# Mutating a minibinder against an ArsR family regulator

The target is an ArsR family transcriptional regulator from Haloferacales.

Target sequence: MTGKQESMSTGDRDTDEELVSLLDDRYAREILVETREEPRSADALSEACDASASTIYRRIERLRKHDLLEGQQRLDPDGHHYEVYAARLRKVTIELTPDGFTVTVDCEEDEETAADRFTSLYEELSGT

Starting binder: QTMLEEIELLAIAYSLVVGLIIRAVREEGPYSPNQFYWKVDRRINAASKEYNRRLDEILEKYAQ

A model of the two together, with the target as the first chain:
């Protein structure tokens, strides 16, 4: 079994423009690069990008809105929760077609796919 | 089928999917240890949520 990667075409011109504008933003790109290998906290990103916390949070919010970045909760040794962020984005393809430019985004597999595989196995085993 | 039989099948399916997830991420690789753990963890968490939902359904089905 091979892992399935999520790919979607937006198909909406306004959404394509927002995606391209977001990827043109230096901080958004740096956050994606810094979270590609491993998740990082907002504090770590602020330091790596040499940017204020508010700057980093605004970009995190935009990246999450477009599903390019995901947040995950962690516990520190004192039991306090903190959030780390990991890039979901793998590839963006911009294509010139007879109907104009299209933007396609390839992201890490969404969690629904793993749940679907589990459901299929259970239903097969139970005869449903 | 008894409630225990349904729960046993659910647990078997969960164990199988965990193994499949680990194998799939390994085949996608190679990944650094950090990437590997995060990719596996996010998929396992998704399967765990569905496992718990199904378990609740089974328990409700046999509640009388």
């Amino acid at each position: 079994m091979t892992g399935k990667q999520e790919s979607m075409s937006t198909g909406d011109r306004d959404t394509d423009e927002e995606l391209v504008s977001l990827l043109d933003d230096r901080y958004a790109r740096e956050i994606l690069v810094e979270t590609r290998e491993e998740p990082r906290s907002a504090d770590a990103l602020s330091e790596a990008c040499d940017a204020s916390a508010s700057t980093i949070y605004r970009r995190i919010e935009r990246l999450r809105k477009h599903d390019l970045l995901e947040g995950q909760q962690r516990l520190d040794p004192d039991g306090h929760h903190y959030e780390v962020y990991a890039a979901r984005l793998r590839k963006v393809t911009i294509e010139l077609t007879p109907d104009g430019f299209t933007v396609t985004v390839d992201c890490e597999e969404d969690e629904e796919t793993a749940a679907d595989r589990f459901t299929s196995l259970y239903e097969e085993l139970s005869g449903t | 089928q008894t409630m225990l039989e349904e729960i046993e099948l659910l647990a078997i399916a969960y164990s199988l999917v965990v193994g499949l997830i680990i194998r799939a991420v390994r085949e996608e690789g190679p990944y650094s240890p950090n990437q590997f753990y995060w990719k596996v963890d996010r998929r396992i968490n998704a399967a765990s949520k569905e496992y718990n939902r199904r378990l609740d359904e089974i328990l409700e089905k046999y509640a009388q």

All structures and binding outcomes here are computed predictions, not measurements.

## V17Y, E27N and R43V

In the binder's first helix, V17 rests against target R117 and F118, and E27 grazes target M1 and T2. In its second, R43 brushes target E108, E109 and A114. Would V17Y, E27N and R43V hurt binding?

Prediction: Yes, they should hurt. No reliable pose emerges. Tyrosine may crowd valine's space, but any of the three could be responsible.

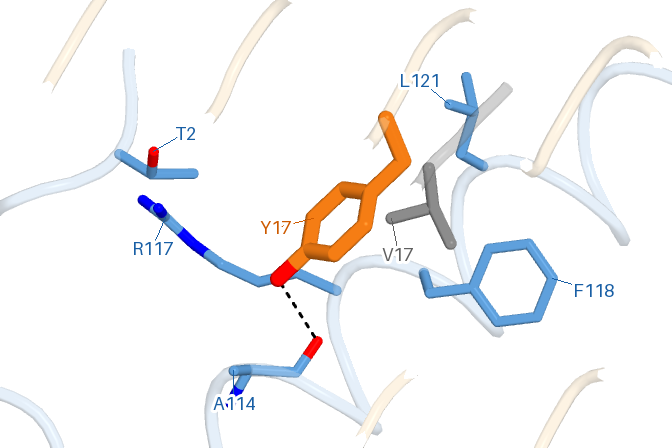
V17Y near target R117 and F118, with the old side chain gray, the new one orange and target residues blue. The close-ups each come from a single predicted structure, whose polar contacts are dashed; the text goes by what most predictions agree on, which may be fewer bonds.

## L20H

Binder L20, in helix 1, makes no lasting contact. Is L20H an improvement or a regression?

Prediction: Neither; it performs on par. Histidine only grazes target R117, apparently too lightly to matter, though binder D41 gains a salt bridge to target R74.

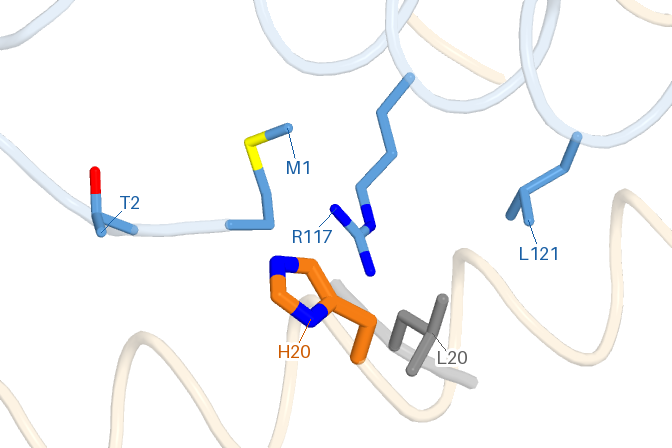
L20H near target R117 and L121.

## Q35L and K39R

In helix 2, Q35 leans on target E37, and K39 forms a salt bridge with target E108. Do Q35L and K39R enhance binding?

Prediction: Yes, and this mutant becomes the running best. L35 covers target E37, P39 and A86. R39 pairs with target E70, hydrogen-bonds to the A87 backbone and lies against E108. Nonpolar packing and arginine's broader hydrogen bonding may both contribute.

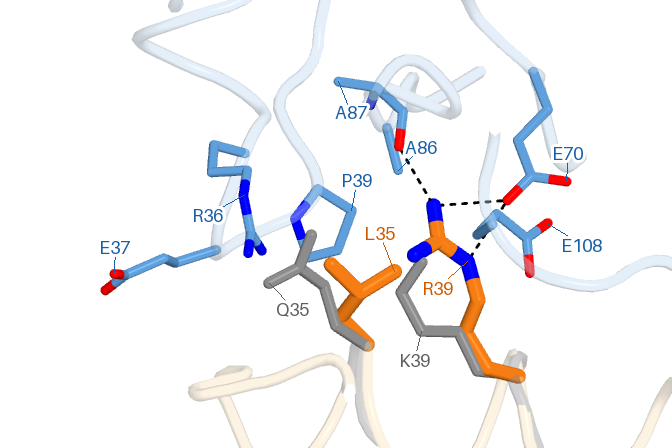
Q35L and K39R near target P39, E70 and A86, with the old binder laid onto the new pose.

## V17I, Y51F and R54K

Binder V17 touches target R117 and F118, Y51 also meets F118, and R54 lies on target Y122 while pairing with E123. True or false: V17I, Y51F and R54K change binding very little.

Prediction: False; binding deteriorates sharply. No dependable pose remains to show why such conservative mutations cost so much.

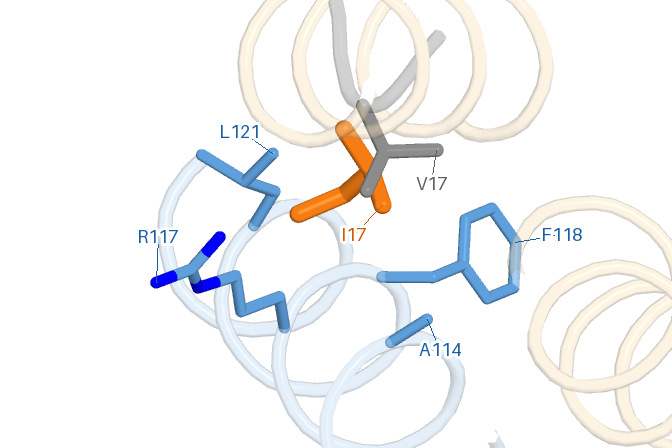
V17I near target R117 and F118, laid onto the earlier pose.

## E28L and W38K

Binder E28 makes a backbone hydrogen bond with target R36 and sits near the like-charged E108 and E109. Binder W38 spreads over target P39, E70, G71, Q72 and A86. Claim: E28L with W38K makes a better binder. Agree or disagree?

Prediction: Disagree; it binds far worse, with no trustworthy pose. Losing tryptophan's broad face is a plausible cause, though E28L may contribute.

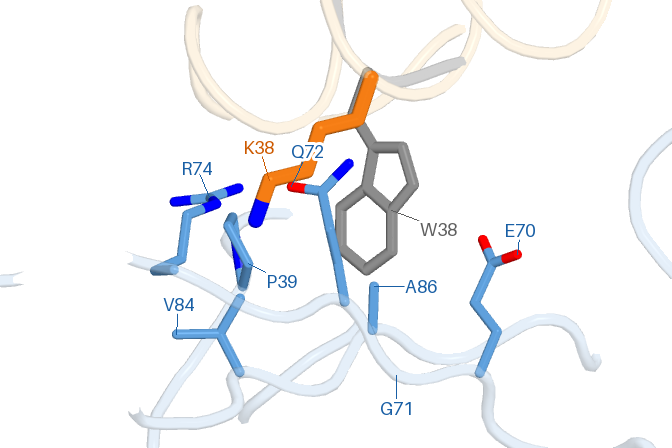
W38K near target P39, Q72 and A86, laid onto the earlier pose.

## L9E and L35Q

Binder L9 contacts target L125 and S126, while binder L35 covers target E37, P39 and A86. Would L9E and L35Q hurt binding?

Prediction: Yes, badly, and the pose becomes uncertain. Both put polar groups beside nonpolar surface, which probably costs packing.

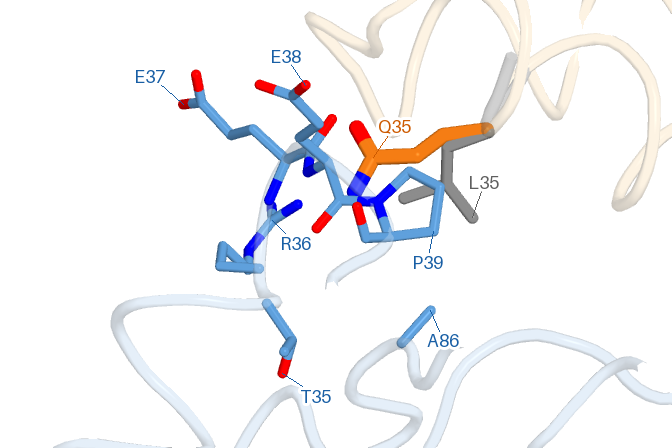
L35Q near target E37, P39 and A86, laid onto the earlier pose.

## L20M and R42K

Binder L20 has no steady partner, whereas R42, in helix 2, forms salt bridges with target E70, E108 and E111. Is the L20M, R42K mutant an improvement or a regression?

Prediction: Neither; it roughly matches the running best. M20 reaches target R117. K42 still pairs with target E70 and E108 and rests on E111, though near the positive R88. Lysine seems an adequate substitute.

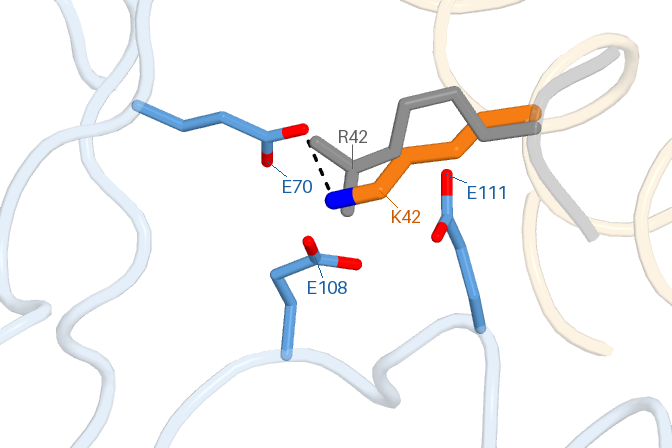
R42K among target E70, E108 and E111.

## R42F

Binder R42 pairs with the acidic target residues E70, E108 and E111. Does R42F enhance binding?

Prediction: No, it is greatly diminished, and no convincing pose appears. A rigid, nonpolar ring probably fits poorly among these carboxylates.

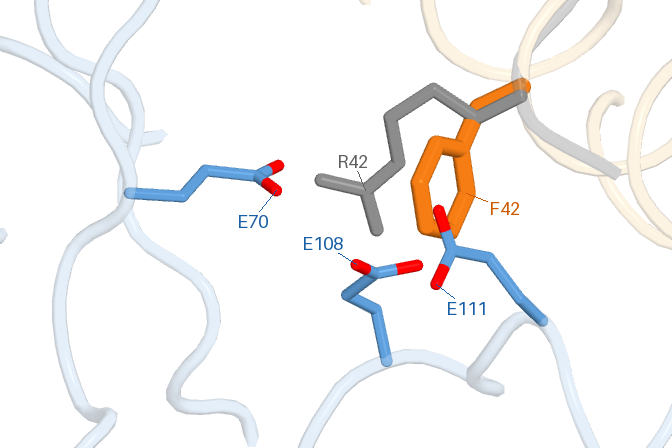
R42F among target E70, E108 and E111, laid onto the earlier pose.

## E6A and R43H

Binder E6 skims target Y122. Binder R43 pairs with target E108, hydrogen-bonds to the E109 backbone and touches A114. True or false: E6A and R43H change binding very little.

Prediction: False; binding deteriorates greatly, leaving the pose in doubt. Shorter, mostly neutral histidine may not sustain arginine's contacts, but E6A could matter too.

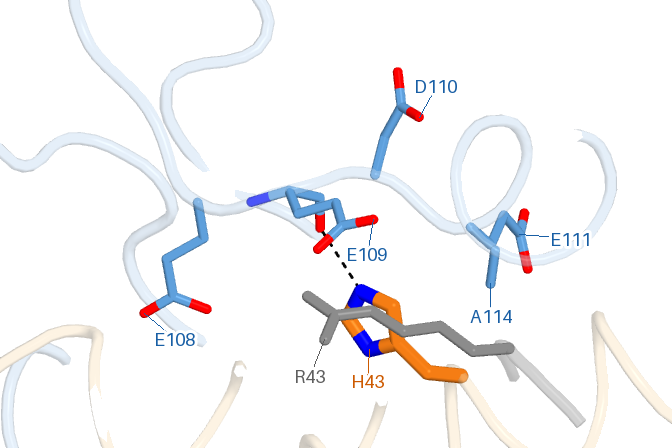
R43H near target E108, E109 and A114.

## E6W and L10M

Early in helix 1, E6 brushes target Y122, and L10 nestles against target F118 and Y122. Claim: the E6W, L10M mutant beats the running best. Agree or disagree?

Prediction: Disagree; it binds much worse and finds no reliable pose. Tryptophan's bulk or the loss of leucine's branched shape might disturb this aromatic patch.

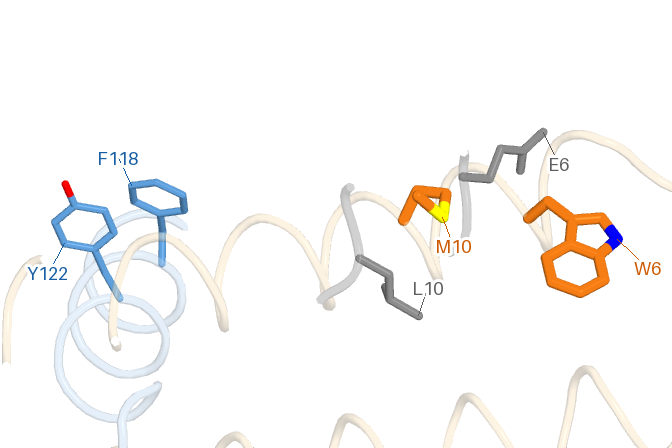
L10M and E6W near target F118 and Y122.

## L9H, E28A and L35E

Binder L9 meets target L125 and S126, E28 has its backbone bond to target R36, and L35 covers target E37, P39 and A86. Would L9H, E28A and L35E hurt binding?

Prediction: Yes, they should hurt. H9 lies against target Y122 and L125, and A28 contacts target R90. E35 pairs with target R36 but leaves P39 and A86, while binder S32 loses its hydrogen bonds to target E37. The new salt bridge may not repay these losses.

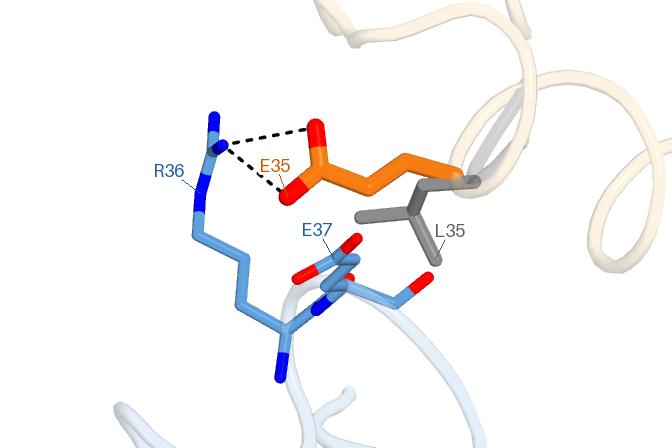
L35E near target R36 and E37, with the old binder laid onto the new pose.

## L20E

Binder L20 still has no persistent contact. Is L20E an improvement or a regression?

Prediction: An improvement, and the new running best. E20 lies along target R117 and forms a salt bridge with it. Histidine and methionine also reached R117 without a gain, so the negative charge probably makes the difference.

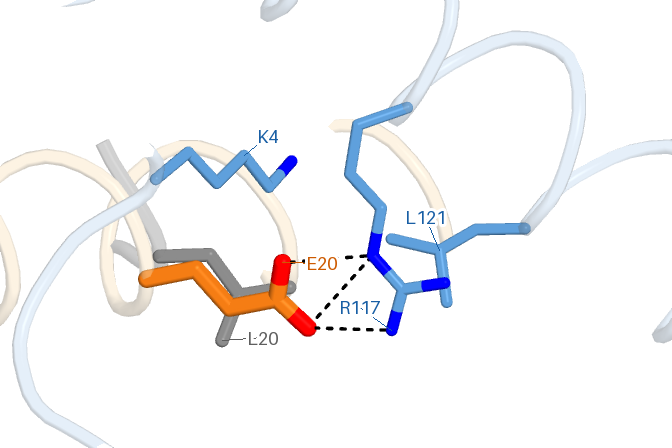
L20E near target R117 and L121.

## Y51F

Binder Y51, in helix 2, rests on target F118. Does Y51F enhance binding?

Prediction: No, it is greatly diminished, with no dependable pose. Only a hydroxyl is removed, and the contacts do not explain the drop.

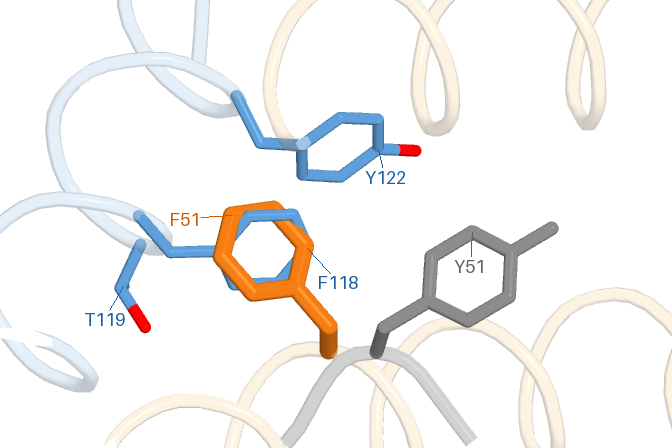
Y51F near target F118, T119 and Y122, laid onto the earlier pose.

## L16M and R42Y

Binder L16 grazes target L121, and binder R42 pairs with target E70 and E111. True or false: L16M and R42Y change binding very little.

Prediction: False; binding deteriorates steeply, and the pose is unresolved. The resemblance to R42F suggests the ring is responsible, although L16M is untested alone.

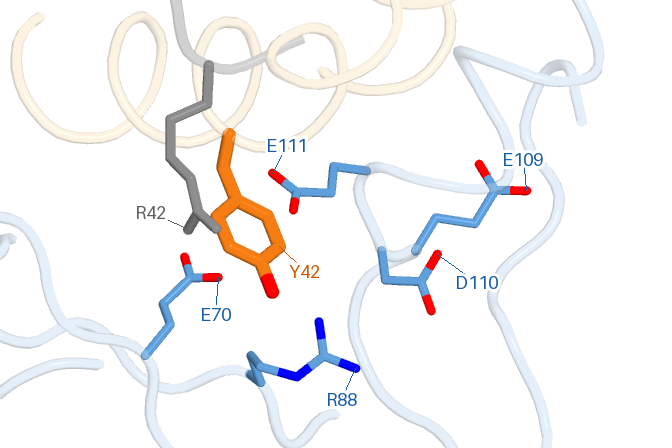
R42Y near target E70, R88 and E111.

## A13L, A24G and R54L

Binder A13 tucks against target F118, L121 and Y122, A24 skims target G3, and R54 lies on target Y122 and pairs with E123. Claim: A13L, A24G and R54L make a better binder. Agree or disagree?

Prediction: Disagree; it binds far worse. L13 trades target F118 for L125, G24 has no steady contact, and L54 touches target F118 and Y122 without a salt bridge. Binder I12 and V17 also lose contacts, so L13 may be wedging the helices apart. Glycine could additionally loosen helix 1.

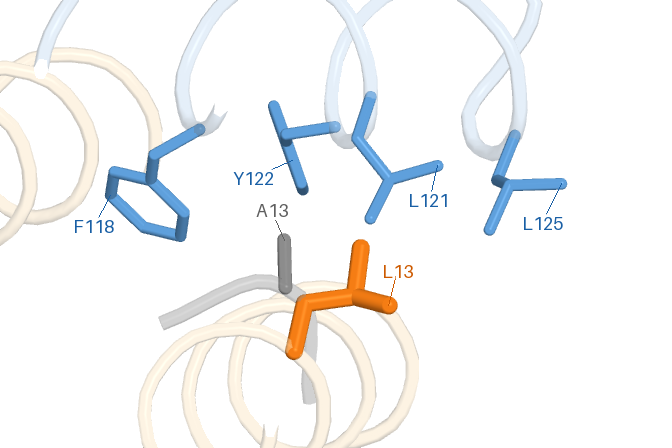
A13L among target F118, L121, Y122 and L125.

## A11R, N34D and Y51F

Binder A11, in helix 1, has no lasting contact. In helix 2, N34 touches target P39 and Y51 touches target F118. Would A11R, N34D and Y51F hurt binding?

Prediction: No, they should actually help, and all three enter the running best. D34 keeps target P39 and adds a salt bridge to R74, F51 stays on F118, and R11 finds no steady partner. The salt bridge is a plausible but unisolated cause. Y51F alone fared far worse, so its effect apparently depends on context.

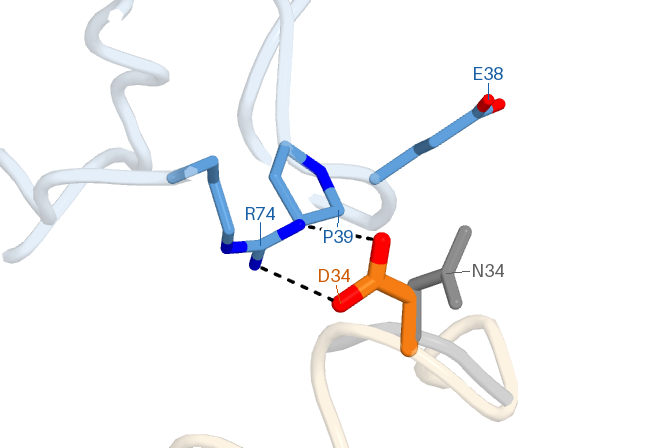
N34D near target P39 and R74.

## R42M

Binder R42 still forms salt bridges with target E70 and E111. Is R42M an improvement or a regression?

Prediction: Neither; it performs on par, so R42 stays. Methionine gives up the salt bridges and rests on target E111. Since lysine was also tolerated and rings were not, a slender, flexible shape may matter more than charge.

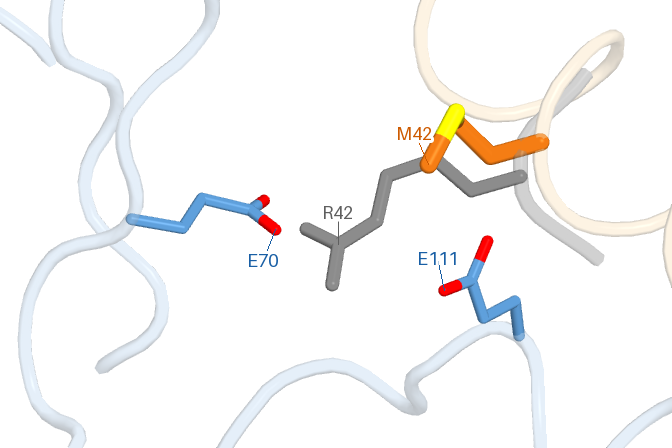
R42M near target E70 and E111.

## E27R, Y31W and L35Y

Binder E27 brushes target M1, T2 and G3. Y31, in the binder's loop, hydrogen-bonds to target E108, and L35 covers target E37, P39 and A86. Do E27R, Y31W and L35Y enhance binding?

Prediction: No, it is greatly diminished. R27 has no steady contact, W31 moves to target R36 and E37, and Y35 trades target A86 for E38. Binder D34 loses its salt bridge to target R74, suggesting that the larger rings displace this region.

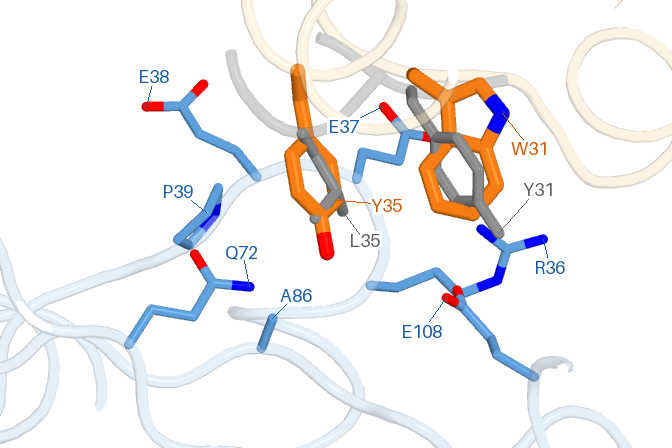
L35Y and Y31W near target R36, E37, P39 and E108.

## What the target wants

The best design carries A11R, L20E, N34D, Q35L, K39R and Y51F. It is predicted to bind far better than the start, with a confidently modelled interface.

Final binder: QTMLEEIELLRIAYSLVVGEIIRAVREEGPYSPDLFYWRVDRRINAASKEFNRRLDEILEKYAQ

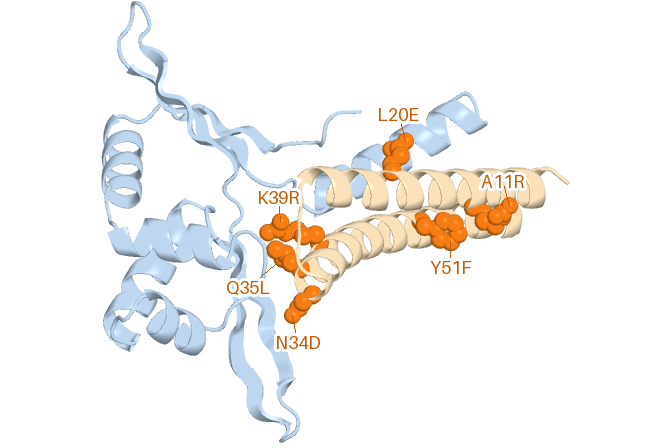
The final complex, with the target pale blue, the binder pale orange and side chains changed from the start as orange spheres.

Against target F118, L121, Y122 and L125, the predictions favor close nonpolar packing: binder L9, L10 and V17, a small A13, and rings at 14 and 51. Around target P39 and A86, they favor binder L35 and the broad W38.

Opposite charges border these patches, with binder E20, D34, R39 and R54 facing target R117, R74, E70 and E123, respectively. Of these, only E20 shows its predicted benefit in isolation. Position 42 appears to need a flexible chain, charged or not.

The predictions discourage rings at 42, extra bulk at 13 and 17, polar residues at 9 and 35, and replacing W38, R43 or R54, though most of that evidence comes from combined mutations.